Engineer: The target is an orphan protein from Pseudoalteromonas, possibly one domain of it: MNQAVLFNDDVSFDAQLQQLTFSAMANGQLIQCVIELTNFKLANKNEALVYFQLYKFDYEELAEQLIEDEEYDDNGLIVITQEF

The starting antibody Fv, numbered sequentially along each chain, is: VH: EVQLQESGPSLVKPSQTLSLTCSVTGDSVTSDHWSWIRKFPGNKLEYMGYIGLKGRTVYHPSLKSRISITRDTSKNQYYLQLNSVTTEDTATYYCASGAPDVWGAGTTVTVSS VL: DIVLTQSPATLSVTPGDSVSLSCRASQSVDVALHWYQQKSHESPRLLIKYATTRASGIPSRFSGSGSGTDFTLSINSVETEDFGMYFCQQVTPDLSTFGGGTKLEIK

Backbone model:
Amino acid sequence: MNQAVLFNDDVSFDAQLQQLTFSAMANGQLIQCVIELTNFKLANKNEALVYFQLYKFDYEELAEQLIEDEEYDDNGLIVITQEF
Amino acid sequence: EVQLQESGPSLVKPSQTLSLTCSVTGDSVTSDHWSWIRKFPGNKLEYMGYIGLKGRTVYHPSLKSRISITRDTSKNQYYLQLNSVTTEDTATYYCASGAPDVWGAGTTVTVSS
Amino acid sequence: DIVLTQSPATLSVTPGDSVSLSCRASQSVDVALHWYQQKSHESPRLLIKYATTRASGIPSRFSGSGSGTDFTLSINSVETEDFGMYFCQQVTPDLSTFGGGTKLEIK
């Protein structure tokens, strides 16, 4: 059975943690996806939003795969560590 | 560190297909956007296209009918194929990754009879 | 297509001068603009990403400013190693484009 994953247009950025967060709906559940950046820093929210829009398709594909594989962390989050 | 190296012919005749190889070391060819960019005589740069994480390609609209970017994960290489070349395709061709922030050294290709 | 227009085409200066290079976009790109240096017989080198952020290892004499359609690369006290070509690039999910370049040359 194919799992439909629908992404919301709700990305946010935490500059202190260097995390981008966006959400998806899958199987009637709201799922939070977190991108953790470790090898470079995004200087501010505007830069982070541009970065996310540039790689949005890639991050959504990665999130879909992790959701399909049920790779949730202990808090029910999808954590993505891919950097570009 | 990621390193990129272009290889292929330096001379191609008009109407032929230009084929170039980019050899990638220090990263997987499946872990980034992998691009081809060319620089014409006169210092004009053109972003030709890229191949992404799962093999999706994005091409410059003017090249769409004759360009192909492919990869071979077992060799950690990706390729440019440009069909039906003319003298206007004479340029230095670069492979590149990221923003791009890592570039190959470039290979000069002349299209001439 | 988003067209980037760089000016001037050529800028002749003496080492120690401070200079500004312009890049104008045909439509807003917010801060999605990068600057590159390319010296003779070398590959391009990323200088500034996202309009204002210096890339790793780039000297502080290079700075970027602007957003939307008007962007500037500034070089404070040009050094002899800075002569060469400078390109701006807009980055979008569809496909990026480059400006026509500015040649920085010794007077």
């Amino acid at each position: 059975m194919n799992q439909a994953v629908l992404f919301n247009d709700d990305v946010s950025f935490d500059a202190q943690l260097q995390q981008l967060t966006f959400s998806a709906m899958a199987n009637g559940q709201l799922i939070q996806c977190v991108i953790e950046l470790t090898n470079f820093k995004l200087a501010n929210k505007n830069e982070a939003l541009v970065y996310f829009q540039l790689y949005k398709f890639d991050y959504e594909e990665l999130a879909e795969q992790l959701i399909e594989d049920e790779e949730y962390d202990d808090n029910g989050l999808i954590v993505i560590t891919q950097e570009f | 560190e990621v390193q990129l190296q272009e290889s292929g012919p330096s001379l191609v005749k008009p109407s032929q297909t230009l084929s170039l190889t980019c050899s990638v070391t220090g990263d997987s060819v499946t872990s980034d956007h992998w691009s081809w960019i060319r620089k014409f005589p006169g210092n004009k740069l053109e972003y030709m296209g890229y191949i992404g994480l799962k093999g999706r390609t994005v091409y410059h609209p003017s090249l769409k009918s004759r360009i192909s970017i492919t990869r071979d994960t077992s060799k950690n290489q990706y390729y440019l194929q440009l069909n039906s070349v003319t003298t206007e395709d004479t340029a230095t061709y670069y492979c590149a990754s990221g923003a791009p922030d890592v570039w190959g050294a470039g290979t000069t290709v002349t299209v001439s009879s | 297509d988003i067209v980037l227009t760089q000016s001037p085409a050529t800028l002749s200066v003496t080492p120690g001068d401070s200079v500004s290079l312009s890049c104008r976009a045909s439509q807003s790109v917010d801060v999605a603009l990068h600057w590159y240096q390319q010296k003779s017989h070398e590959s391009p080198r990323l200088l500034i990403k996202y309009a204002t952020t210096r890339a790793s290892g780039i000297p502080s004499r290079f700075s970027g400013s602007g957003s939307g359609t008007d962007f500037t690369l500034s070089i404070n006290s040009v050094e002899t190693e800075d002569f060469g070509m400078y390109f701006c690039q807009q980055v979008t999910p569809d496909l990026s484009t480059f400006g026509g370049g500015t040649k920085l040359e010794i007077k």

All structures and binding outcomes here are computed, not measured.

Would heavy D32N/G98P be a stronger or a weaker candidate for binding?

Analyst: Stronger, the predictions suggest. In CDR-H3, heavy G98 only grazes target Y55, whereas proline rests against target F84. Heavy N32 in CDR-H1 stays peripheral but removes a negative charge near target E83. Either could help, and both enter the working design.

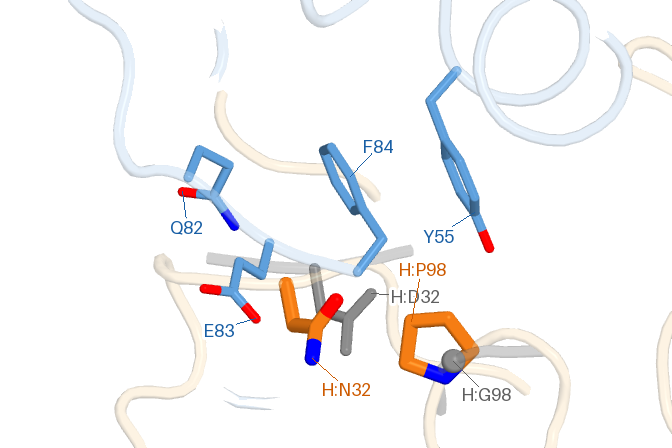
Heavy D32N/G98P beside target Y55, Q82, E83 and F84, with old side chains gray, new ones orange and target residues blue. In every panel, a dashed line is a polar contact in that particular model; the discussion ignores those that don't recur across predictions.

Engineer: Does light V31L/Y50A/V91L impair binding?

Analyst: Yes, predicted binding is severely impaired. Light Y50 in CDR-L2 covers target E47, V50 and Y51, while alanine reaches only V50. Light L31 loses target V50, and light L91 trades packing on target L54 for a backbone hydrogen bond to Q53. The binder shifts, plausibly for want of that aromatic surface.

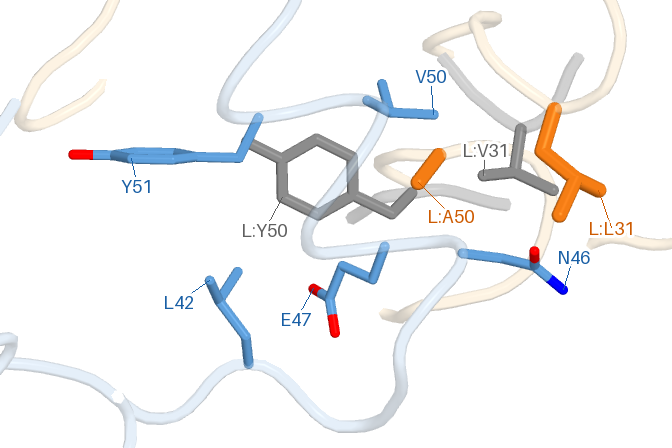
Light Y50A and V31L near target N46, E47, V50 and Y51.

Engineer: Would heavy N32S/L53M/R56Q hurt the binder's grip?

Analyst: Yes, it is expected to weaken it greatly. In CDR-H2, heavy R56 lies against target F57, which glutamine hardly reaches. Heavy M53 exchanges target Q82 for D58, and heavy S32 remains marginal. Losing arginine's long side chain over an aromatic ring may matter, but it isn't tested alone.

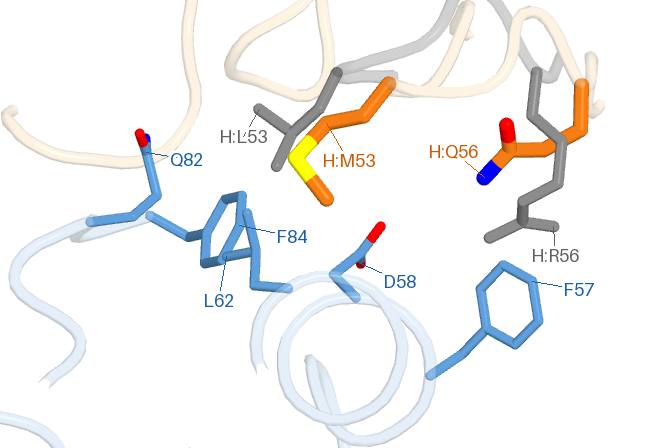
Heavy L53M/R56Q near target F57, D58, L62 and F84.

Engineer: Estimate whether heavy K54I with light V31I improves, impairs or maintains binding.

Analyst: It likely impairs it, and badly. Heavy I54 still meets target E61, though without lysine's complementary charge. Light I31 in CDR-L1 keeps target N46 and V50 and adds E47. These contacts don't readily explain so large a drop.

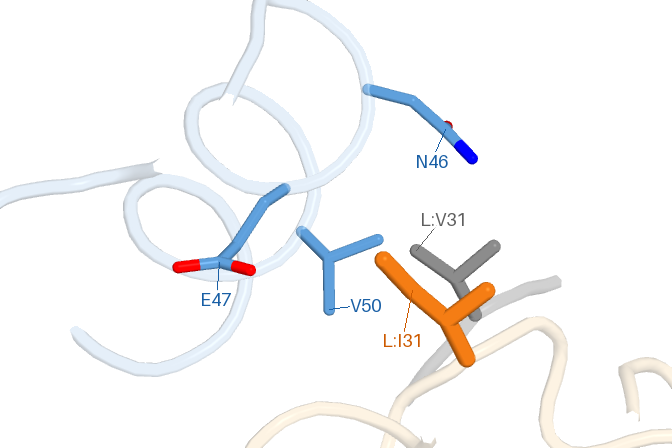
Light V31I beside target N46, E47 and V50.

Engineer: Is heavy N32L with light Y50W/T53S a stronger or a weaker candidate?

Analyst: Much weaker, it seems, with no reliable binding geometry predicted. Tryptophan may fit poorly where light Y50 lies along the target helix, and serine may not preserve light T53's hydrogen bond to target E47. Without a pose, those remain guesses.

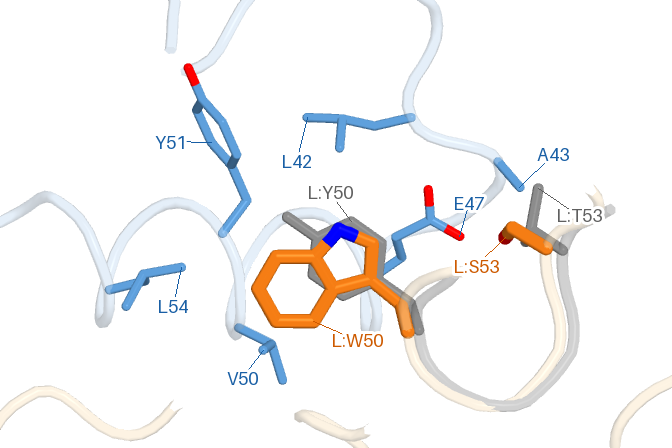
Light Y50W/T53S laid onto the earlier design's pose, near target E47, V50 and Y51.

Engineer: Does heavy L53P with light V31E/V91L impair binding?

Analyst: Yes, heavily in the prediction, which again cannot place the binder with confidence. Proline replaces a leucine touching target L62, Q82 and F84, and may distort the loop. Light E31 could also put a negative charge near target E47.

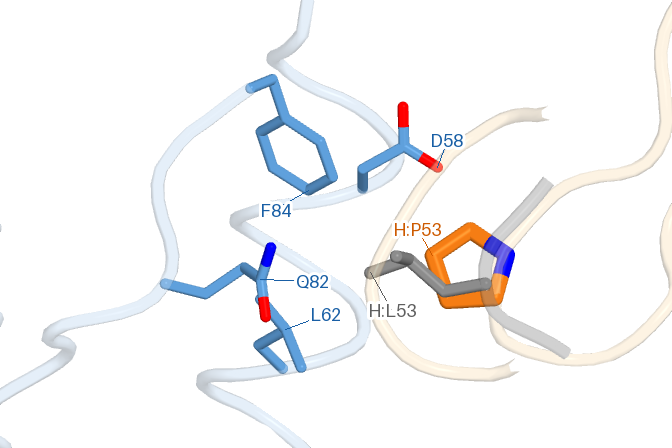
Heavy L53P near target D58, L62, Q82 and F84.

Engineer: Would heavy H33F/D101P with light V31I hurt the grip?

Analyst: No, it is predicted to improve it. Heavy F33 gives up histidine's hydrogen bond to target D58 and its contact with F84, but lies against Y55, D58 and Y59 as the binder shifts. Heavy D101 has no lasting contact, whereas proline meets target F40. Light I31 again adds target E47. Nonpolar rings seem to suit these aromatic patches, though no single mutation can claim the gain. All three join the working design.

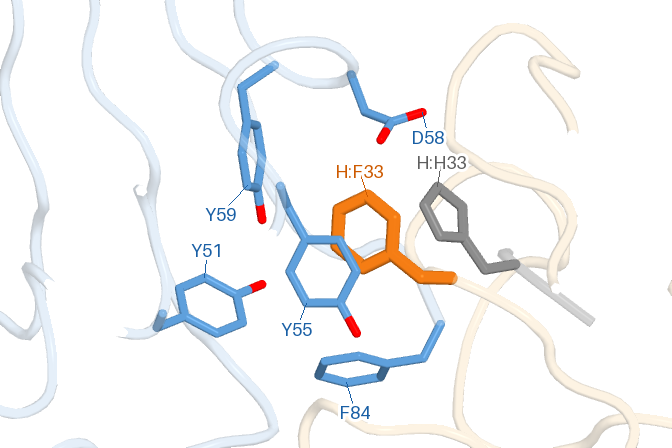
Heavy H33F among target Y55, D58, Y59 and F84.

Engineer: What is the estimate for heavy P100A/P101D with light A32V?

Analyst: It likely impairs binding sharply. Both heavy prolines contact target F40, and P100 also meets N39. Alanine moves to target F84, and aspartate has no stable partner. Light V32 gains packing on target V50 and L54, apparently too little to compensate.

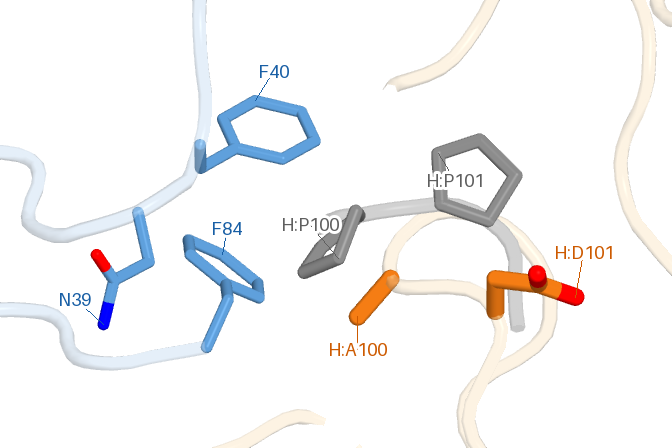
Heavy P100A/P101D near target N39, F40 and F84.

Engineer: Would heavy K54L/P98G with light V91L be stronger or weaker?

Analyst: Stronger, by prediction. Heavy L54 loses lysine's hydrogen bond to target Q65 but still lies along E61, L62 and Q65. Light L91 in CDR-L3 settles against target L54, which valine only brushes in this pose. Heavy G98 gives up proline's packing on target Y55, so that proline seems dispensable. Light V91L also appears in two weaker mutants, so the gain belongs to the combination, which becomes the working design.

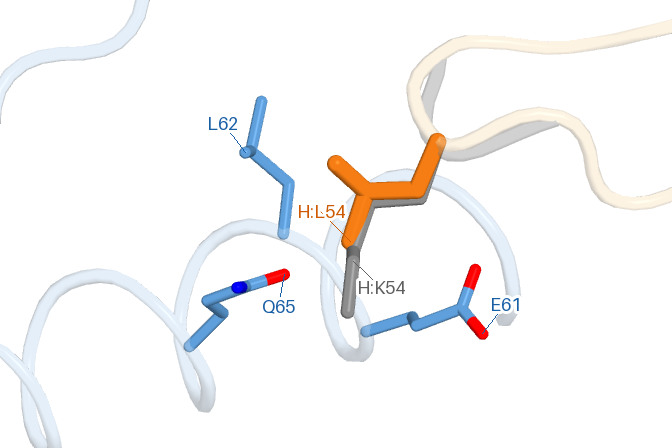
Heavy K54L alongside target E61, L62 and Q65.

Engineer: Does heavy D27Y/A99Q impair binding?

Analyst: Yes, modelled binding is impaired. Heavy Y27 turns a glancing contact into packing on target Q82 and F84, with a hydrogen bond to Q82. Heavy Q99 keeps alanine's contacts with target F40 and Y51 but loses its backbone hydrogen bond to Q82. Light K49's salt bridge to target E47 also goes, so the larger residues may disturb the wider fit.

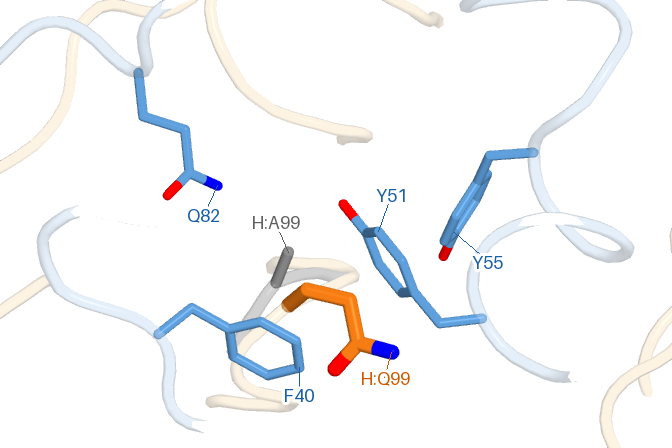
Heavy A99Q among target F40, Y51, Y55 and Q82.

Engineer: Would heavy G26I/P100F hurt the grip?

Analyst: Yes, it is expected to weaken it. Heavy F100 finds no consistent partner, whereas proline sits against target N39 and F40. Heavy position 26 remains marginal, and heavy D27 comes close to the like-charged target E83. Proline's compact shape may matter more here than hydrophobic bulk.

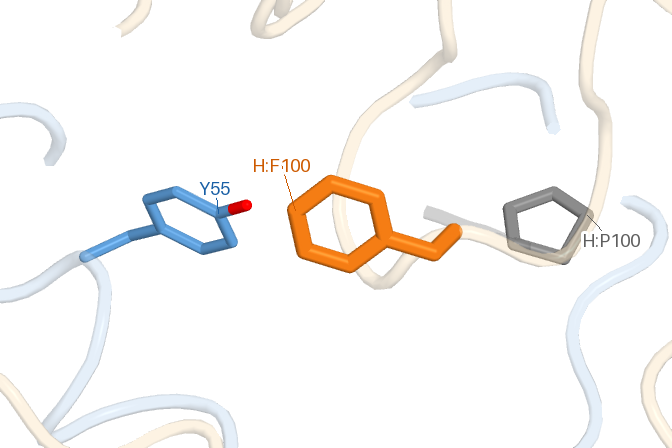
Heavy P100F with target Y55, the old binder laid onto the new pose.

Engineer: How should heavy F33H/P100M with light L91V fare?

Analyst: It likely impairs binding greatly. Heavy H33 regains its hydrogen bond to target D58 but loses Y59, heavy M100 keeps only target F40, and light V91 draws back from target L54. The binder shifts, and heavy Y50 loses target Y55 and D58. The restored hydrogen bond apparently cannot offset all that.

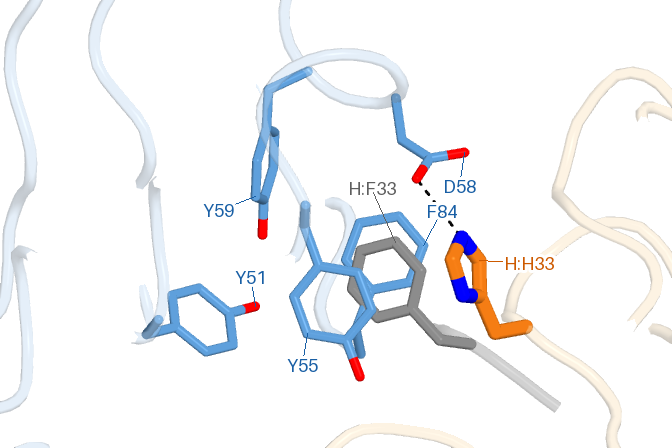
Heavy F33H among target Y55, D58, Y59 and F84.

Engineer: Is heavy Y50R/G98Y/A99I a stronger or a weaker candidate?

Analyst: Far weaker, it seems. Heavy Y50 lies against target Y55 and hydrogen-bonds to D58, while arginine scarcely reaches D58 despite its opposite charge. Heavy Y98 and I99 both meet target Y55, but position 99 loses target F40 and the Q82 hydrogen bond. Heavy P101 leaves F40 too, suggesting that the bulk displaces CDR-H3.

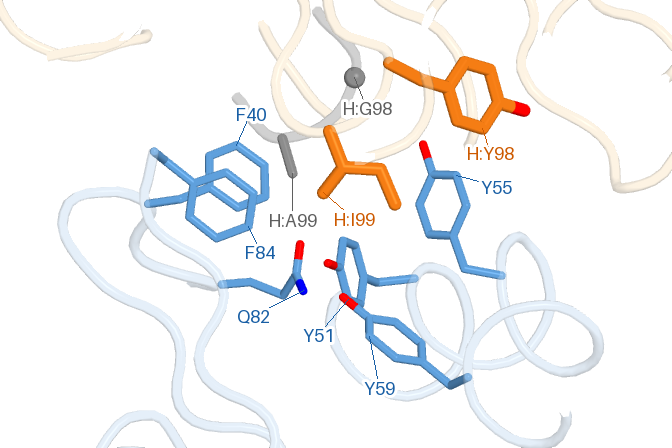
Heavy A99I/G98Y near target F40, Y51, Y55 and Q82.

Engineer: Does heavy Y50R with light Y50I impair binding?

Analyst: Yes, drastically in the prediction, with no trustworthy pose. Heavy Y50's contacts are put at risk together with light Y50's coverage of target F40, L42, E47 and V50. Neither replacement offers a flat ring, though their effects can't be separated.

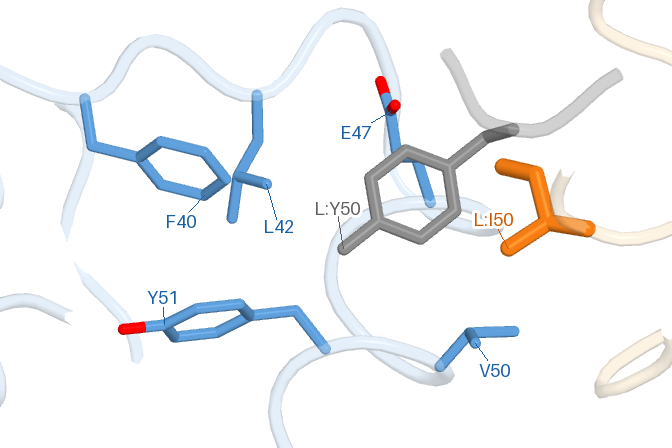
Light Y50I near target F40, L42, E47 and V50.

Engineer: Would heavy S31K with light T53Y/L91Y hurt the grip?

Analyst: Yes, a large loss is predicted. Light Y53 replaces threonine's hydrogen bond to target E47 with packing on A43 and E47. Light Y91 still meets target L54, and heavy K31 trades packing on target Q82 for a backbone hydrogen bond. Heavy A99 loses target F40 and Y51, so the added bulk may unseat the center of the interface.

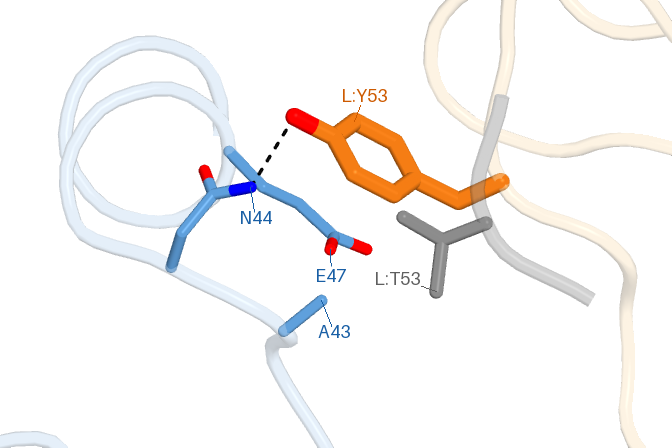
Light T53Y beside target A43, N44 and E47.

Engineer: Estimate the effect of heavy S28E/Y50F/A99G.

Analyst: It likely impairs binding severely. Heavy F50 lacks the hydroxyl for bonding to target D58 and loses steady contact altogether. Heavy G99 forms a backbone hydrogen bond with target F84 but abandons F40, Y51 and Q82. Heavy E28 loses serine's light touch on target E83 and F84, perhaps through repulsion, and the binder shifts.

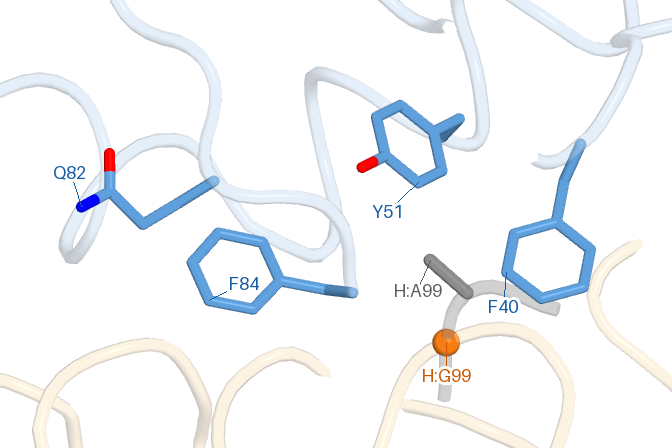
Heavy A99G near target F40, Y51, Q82 and F84.

Engineer: Which design comes out best overall?

Analyst: The working design with heavy D32N/H33F/K54L/D101P and light V31I/V91L. It has a confidently modelled interface and is predicted to bind far better than the start: VH: EVQLQESGPSLVKPSQTLSLTCSVTGDSVTSNFWSWIRKFPGNKLEYMGYIGLLGRTVYHPSLKSRISITRDTSKNQYYLQLNSVTTEDTATYYCASGAPPVWGAGTTVTVSS VL: DIVLTQSPATLSVTPGDSVSLSCRASQSVDIALHWYQQKSHESPRLLIKYATTRASGIPSRFSGSGSGTDFTLSINSVETEDFGMYFCQQLTPDLSTFGGGTKLEIK

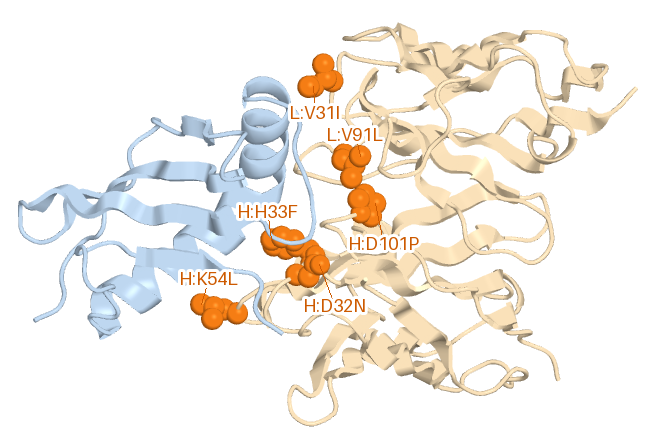
The whole final complex, with the target pale blue, the binder pale orange and side chains that differ from the start as orange spheres.

Engineer: What does this target want from a binder?

Analyst: The predictions favor close nonpolar packing with a few well-placed polar contacts, though every mutant changes several positions, so each preference is an inference.

Around target Y55, D58 and Y59, they favor aromatic heavy F33 and Y50, with the tyrosine hydroxyl bonding to D58. Heavy L53 and L54 cover target L62, while heavy R56 lies on target F57 and pairs with D58. Target F40 suits compact heavy A99, P100 and P101.

On the light chain, they favor aromatic Y50 over target F40, L42, E47 and V50, with K49 and T53 as polar partners for E47. Aliphatic light I31 and L91 meet target V50 and L54, respectively.

They argue against replacing either Y50, removing the prolines at heavy 100 and 101, resizing heavy A99, or adding bulk merely to gain contacts.